# Side-chain swaps in a minibinder against a toprim domain-containing protein

The starting design was a 63-residue minibinder that laid three strands and their adjoining loops against a toprim domain-containing protein from Streptosporangiaceae.

Target sequence, possibly one domain of the protein: MRGSPAEEYLTSRALTPDSIRSFQLGYVADSMPGHEPYAGRLAIPYLSPDRVTLQIRFRRIGDGDGAKYLTVPGDTPRPFNTRALELDSPIICICEGEMDAITATQAALPAIAIPGVSAWRKEWALALHQYDHVFVLADNDDKGQGKKLGETIAKHSDNVRIVLMPEGHDVNSFVQEHGSQALLEKVGINDQ

Starting binder: MRKNENVEVIPRAARRPGSDELRLFLFVPVRDEDGNVKVYGVDDDGKPASESILEIVLRLFLR

The binder's first strand ran past target Thr82, Leu85 and Glu86, while the other two met target Trp124 and Leu126. An acidic binder loop faced target Arg78 and Arg121. All structures and binding changes came from a model's predictions of each variant's interface, and none was measured.

## Trial 1: Glu8→Arg

Binder Glu8, in a loop, only grazed target Gln130. With arginine there, computed binding went up, and the variant became the current lead. Arg8 had no stable partner, but binder Val9 gained packing against target Tyr131, and binder Val28 against target Ala127 and Gln130. Binder Arg2 and Asn4 let go of Gln130. The benefit may have come indirectly from this resettling.

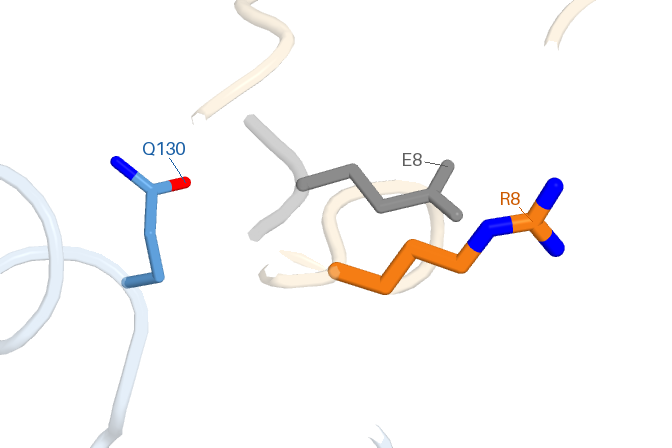
Glu8→Arg beside target Gln130, with the old side chain gray, the new one orange and the target blue. In every panel, a dashed line is a polar contact in that particular model; the text counts only contacts that most of the models share.

## Trial 2: Ile10→Arg

Binder Ile10, in the first strand, had only marginal contact with target Glu86. The swap brought a large predicted loss. The model could not place the binder confidently, leaving no new contacts to interpret. Branched isoleucine suits strands and may have supported the binder's own structure.

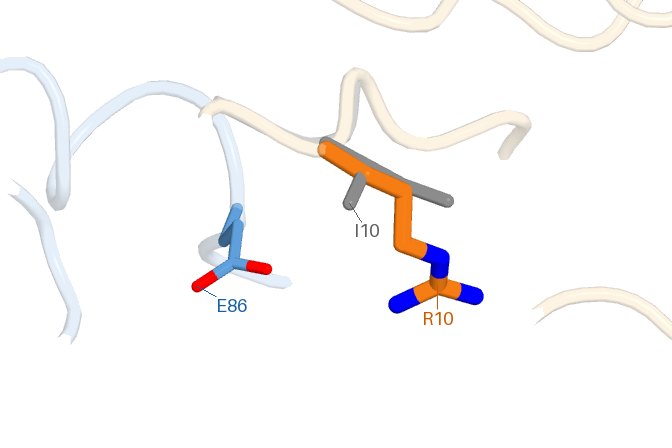
Ile10→Arg near target Glu86.

## Trial 3: Val7→Arg/Pro11→Val

Binder loop residue Val7 brushed target Gln130, and first-strand Pro11 rested on target Pro49, Thr82, Leu85 and Glu86. The pair scored above the current lead and was carried forward. Arg7 packed against Gln130 and formed a salt bridge with target Asp132. Val11 kept most of proline's packing and added a backbone hydrogen bond to Glu86, plausibly through the amide hydrogen that proline lacks. Either swap could have supplied the gain.

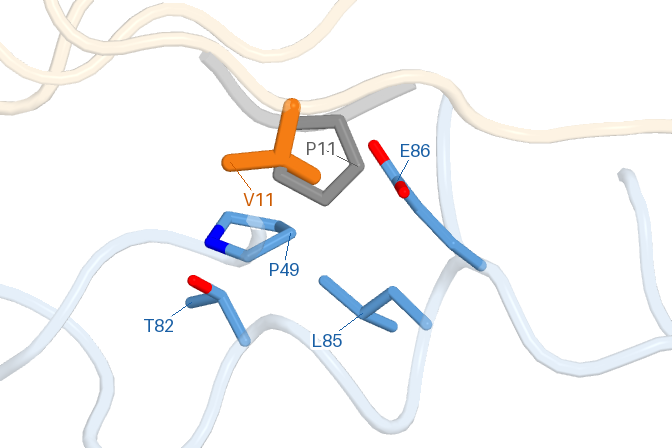
Pro11→Val among target Pro49, Thr82, Leu85 and Glu86.

## Trial 4: Leu24→Gln

Binder Leu24, in the second strand, lay against target Ser48 and Leu54. Computed binding went down sharply with glutamine. Gln24 still touched Leu54 and hydrogen-bonded to target Thr82, but binder Asp45 lost its salt bridge to target Arg121, and binder Arg23 its hydrogen bond to target Thr76. The new bond probably did not repay the cost of burying a polar amide.

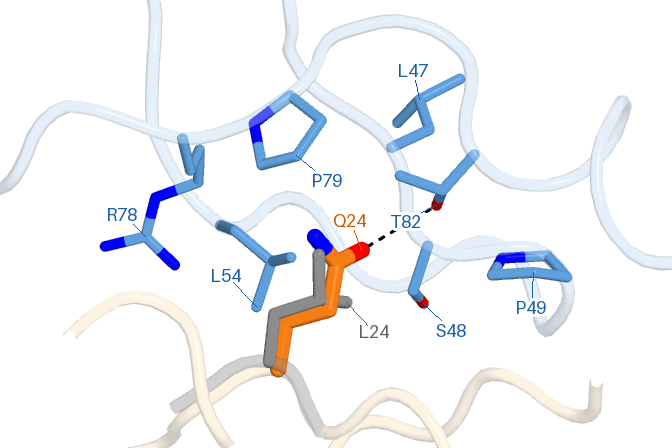
Leu24→Gln with target residues including Ser48, Leu54 and Thr82.

## Trial 5: Val28→Phe

Further along that strand, binder Val28 contacted target Leu126, Ala127 and Gln130. Phenylalanine scored about level with the current lead and was not kept. The ring met the same residues, suggesting room for a larger nonpolar group but little reward for it.

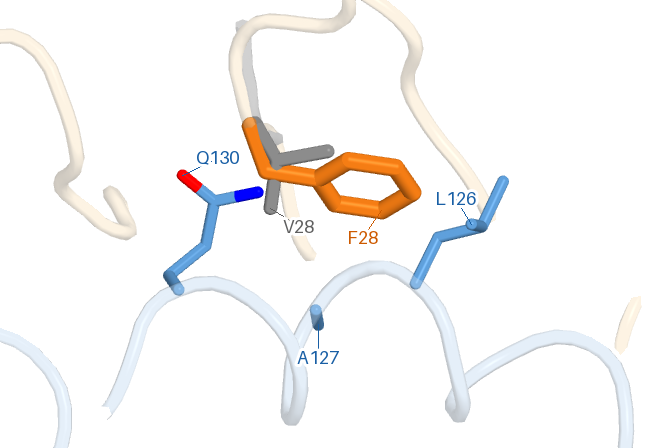
Val28→Phe facing target Leu126, Ala127 and Gln130.

## Trial 6: Arg7→Ile/Val9→Ala

Binder Arg7 engaged target Gln130 and Asp132, while Val9, in the same loop, nestled among target Leu85, Ala127, Gln130 and Tyr131. Together the swaps were predicted to diminish binding. Ile7 held no lasting contact, and Ala9 scarcely reached target Leu85 and Glu86. The lost salt bridge, the reduced packing or both may have been responsible.

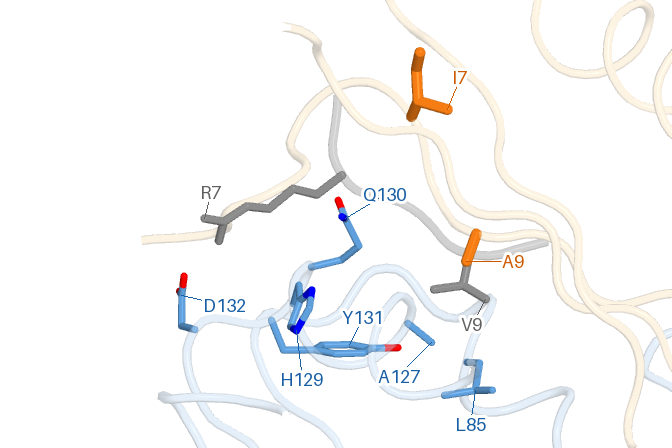
Arg7→Ile/Val9→Ala with target Leu85, Ala127, Gln130, Tyr131 and Asp132.

## Trial 7: Gly46→His

Binder Gly46 sat in a loop just within reach of target Arg121 and Glu123. The histidine variant was far less likely to bind, by the model. His46 packed against and hydrogen-bonded to both residues. However, binder Asp43 lost its backbone hydrogen bond to target Trp124, and binder Asp45 its salt bridge to Arg121. The loop may have needed glycine's small size or flexibility to hold those contacts.

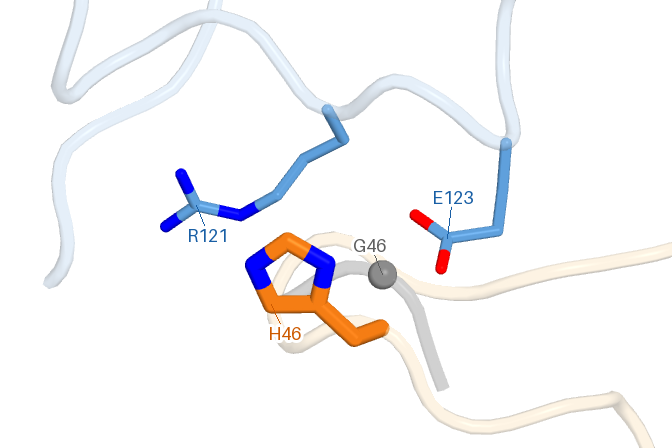
Gly46→His next to target Arg121 and Glu123.

## Trial 8: Arg2→Tyr/Asp44→Tyr

Of these two binder loop residues, Arg2 had no consistent partner, whereas Asp44 packed against target Arg78 and formed a salt bridge with it. The variant scored far below the current lead and had no reliable modelled position. Loss of the charge pair was a plausible cause, although the swaps were not separated.

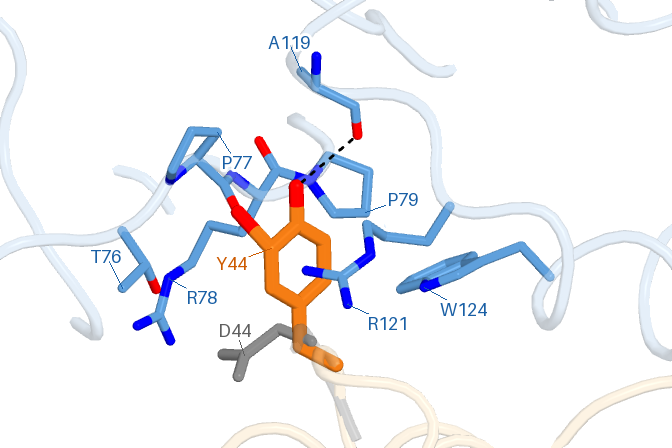
Asp44→Tyr with target residues including Arg78, Arg121 and Trp124.

## Trial 9: Asp44→Gly

This swap removed the binder side chain that paired with target Arg78. Computed binding went down steeply, and the model settled on no convincing complex. The single swap implicated position 44 directly, probably through the missing negative charge, though glycine may also have loosened the loop.

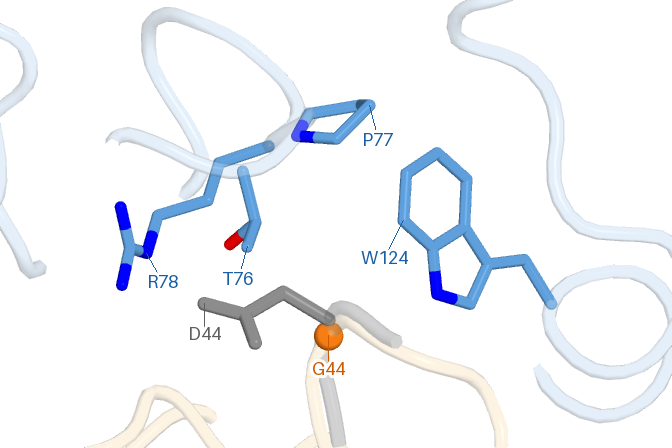
Asp44→Gly near target Thr76, Pro77, Arg78 and Trp124.

## Trial 10: Leu24→Phe

An aromatic ring replaced the binder leucine that touched target Ser48 and Leu54. The predicted loss was large, and the binder's placement became uncertain. Taken with the glutamine result, this suggested that the site needed leucine's size and shape as well as its nonpolar character.

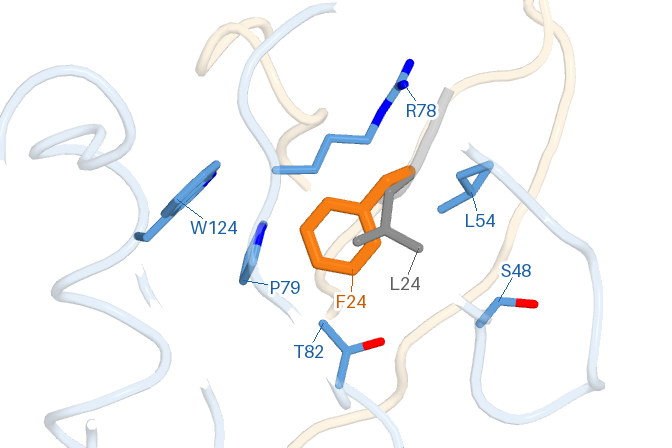
Leu24→Phe among target Ser48, Leu54, Pro79, Thr82 and Trp124.

## Trial 11: Val9→Lys/Ala13→Val

Binder Val9 sat against target Leu85, Ala127, Gln130 and Tyr131, and first-strand Ala13 against target Val52 and Leu54. By the model, the variant was much less likely to bind. No dependable arrangement emerged. Lysine may have brought charge into a largely nonpolar patch, or valine may have crowded a space suited to alanine.

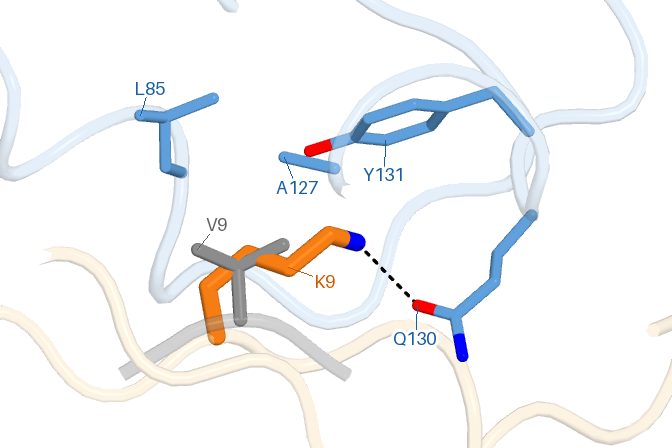
Val9→Lys facing target Leu85, Ala127, Gln130 and Tyr131.

## Trial 12: Leu60→Asp

Leu60, in the binder's helix, made no persistent contact with the target. Aspartate was predicted to boost binding and joined the current lead. Asp60 also had no target partner. Elsewhere, binder Arg8 gained hydrogen bonds to the backbone of target Ser89 and Gln130, while binder Arg7 lost its salt bridge to target Asp132. The contacts did not explain how the swap brought this about.

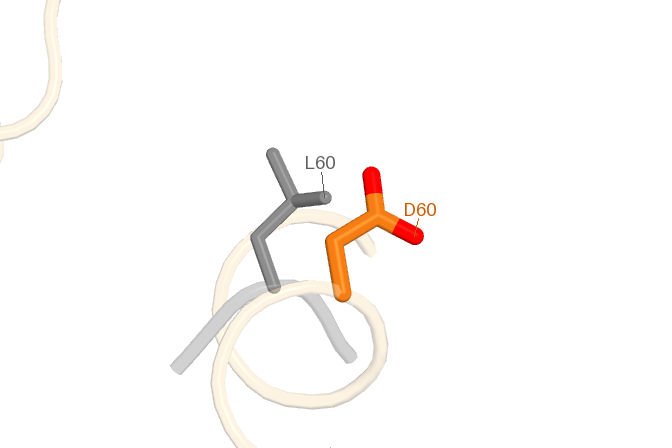
Leu60→Asp, with no target residue near enough to be drawn.

## Trial 13: Tyr40→His/Asp44→Gly

Binder Tyr40, in the third strand, skimmed target Leu126. Binder Asp44 paired with target Arg78 and made a backbone hydrogen bond to target Arg121. The double swap scored far below the current lead. His40 packed against Leu126, but Gly44 kept only faint contacts, and binder Asp43 lost its bond to target Trp124. Given trial 9, glycine was the likelier cause.

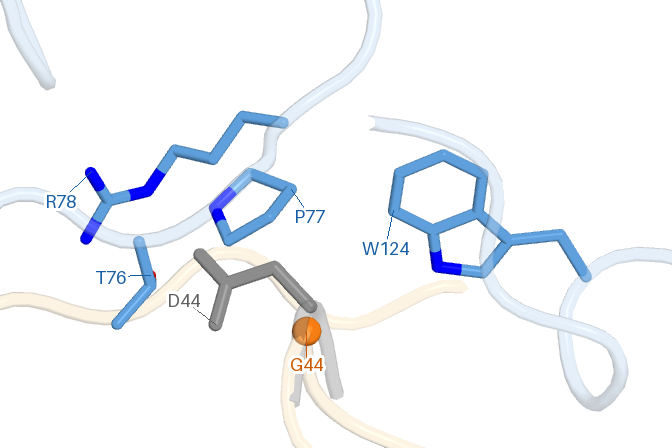
Asp44→Gly alongside target Thr76, Pro77, Arg78 and Trp124.

## Trial 14: Val11→Ile

Binder Val11 touched target Pro49, Thr82, Leu85 and Glu86. Computed binding went down with isoleucine. Ile11 retained the backbone bond to Glu86 and reached target Trp124, but binder Arg8 lost its bonds to the backbone of target Ser89 and Gln130. The added bulk may have shifted the strand and the loop before it.

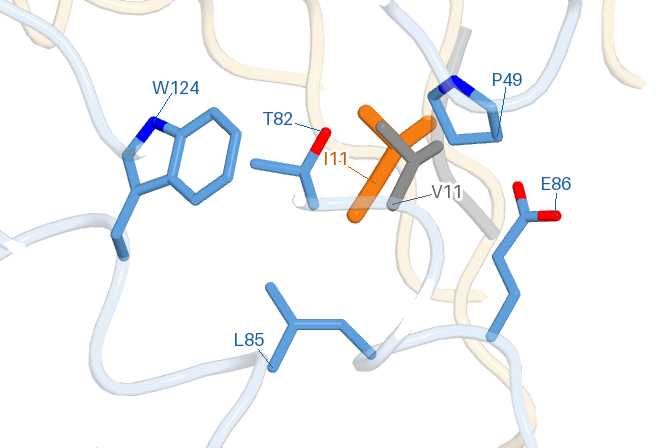
Val11→Ile among target Pro49, Thr82, Leu85, Glu86 and Trp124.

## Trial 15: Arg23→Tyr

Binder Arg23, in the second strand, lay near another positive charge, target Arg78. Tyrosine gave a predicted loss. It made only glancing contact with target Leu54, and binder Val28 came away from target Ala127. These small changes left it unclear why removing an apparent repulsion did not help.

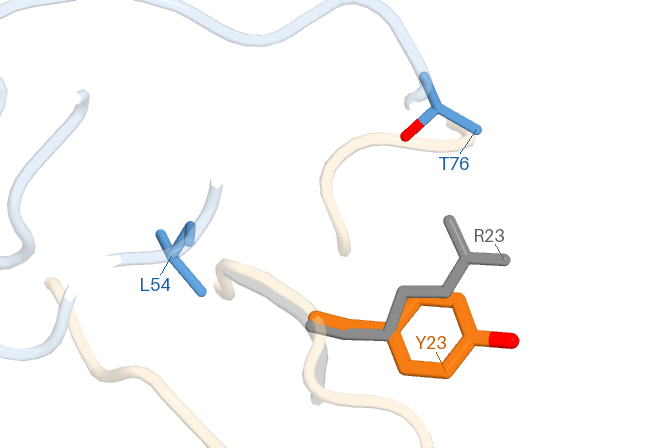
Arg23→Tyr near target Leu54 and Thr76.

## Trial 16: Ile10→Tyr

Binder Ile10 still lay at the edge of contact with target Glu86. The tyrosine variant scored below the current lead. Tyr10 touched Glu86 just as lightly, and binder Asp44 lost its backbone bond to target Arg121. As with arginine, the cost may have arisen within the binder's own sheet.

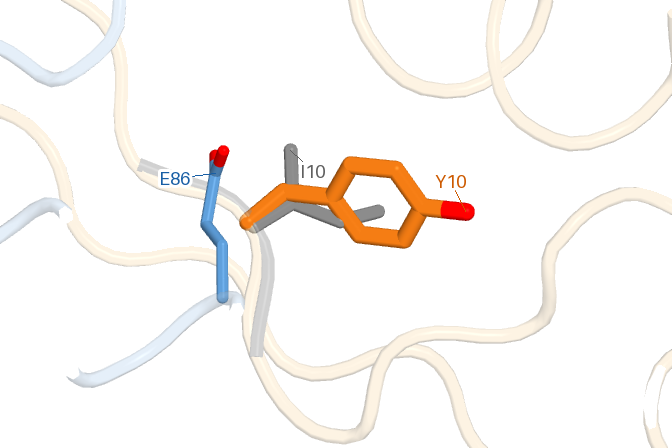
Ile10→Tyr beside target Glu86.

## Val7→Arg/Glu8→Arg/Pro11→Val/Leu60→Asp

The best design overall came from trial 12 and carried these four swaps. Its computed binding was far above that of the start, and its interface was predicted with confidence.

Final binder: MRKNENRRVIVRAARRPGSDELRLFLFVPVRDEDGNVKVYGVDDDGKPASESILEIVLRDFLR

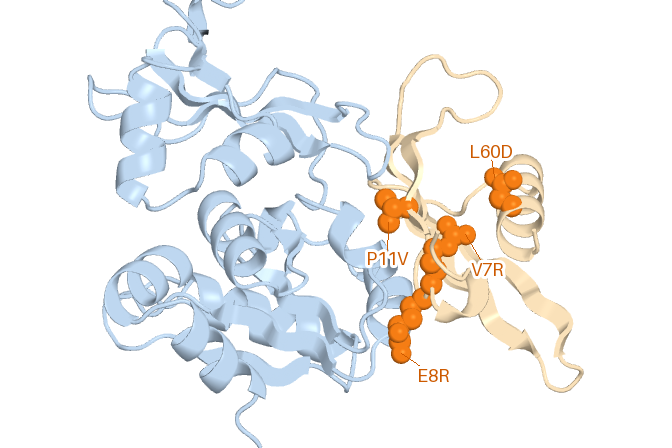
The final complex, with the target pale blue, the binder pale orange and the side chains that differ from the start as orange spheres.

## What the predictions favored

The predictions favored modestly sized nonpolar side chains across the binder's contact face: Val9 against target Leu85, Ala127 and Tyr131, Val11 against target Pro49 and Thr82, and Leu24 against target Leu54 and Thr82. The evidence for Val9 came only from paired swaps. Binder position 28, by target Leu126, accepted valine or phenylalanine.

Around this face, they favored an acidic binder loop, with Asp44 paired to target Arg78, Asp45 to target Arg121, and glycine at position 46. The best design also had hydrogen bonds from binder Arg8 to the target backbone, and from the backbone of binder Val11 and Asp43 to target Glu86 and Trp124, respectively.

The model disfavored removing the binder's Asp44, putting glutamine or phenylalanine at 24, and enlarging Val11 or Gly46, even where the new side chain added contacts. It also preferred binder Ile10, Arg23 and Asp60 to the alternatives tried, so a lack of favorable target contacts did not make a position free to change.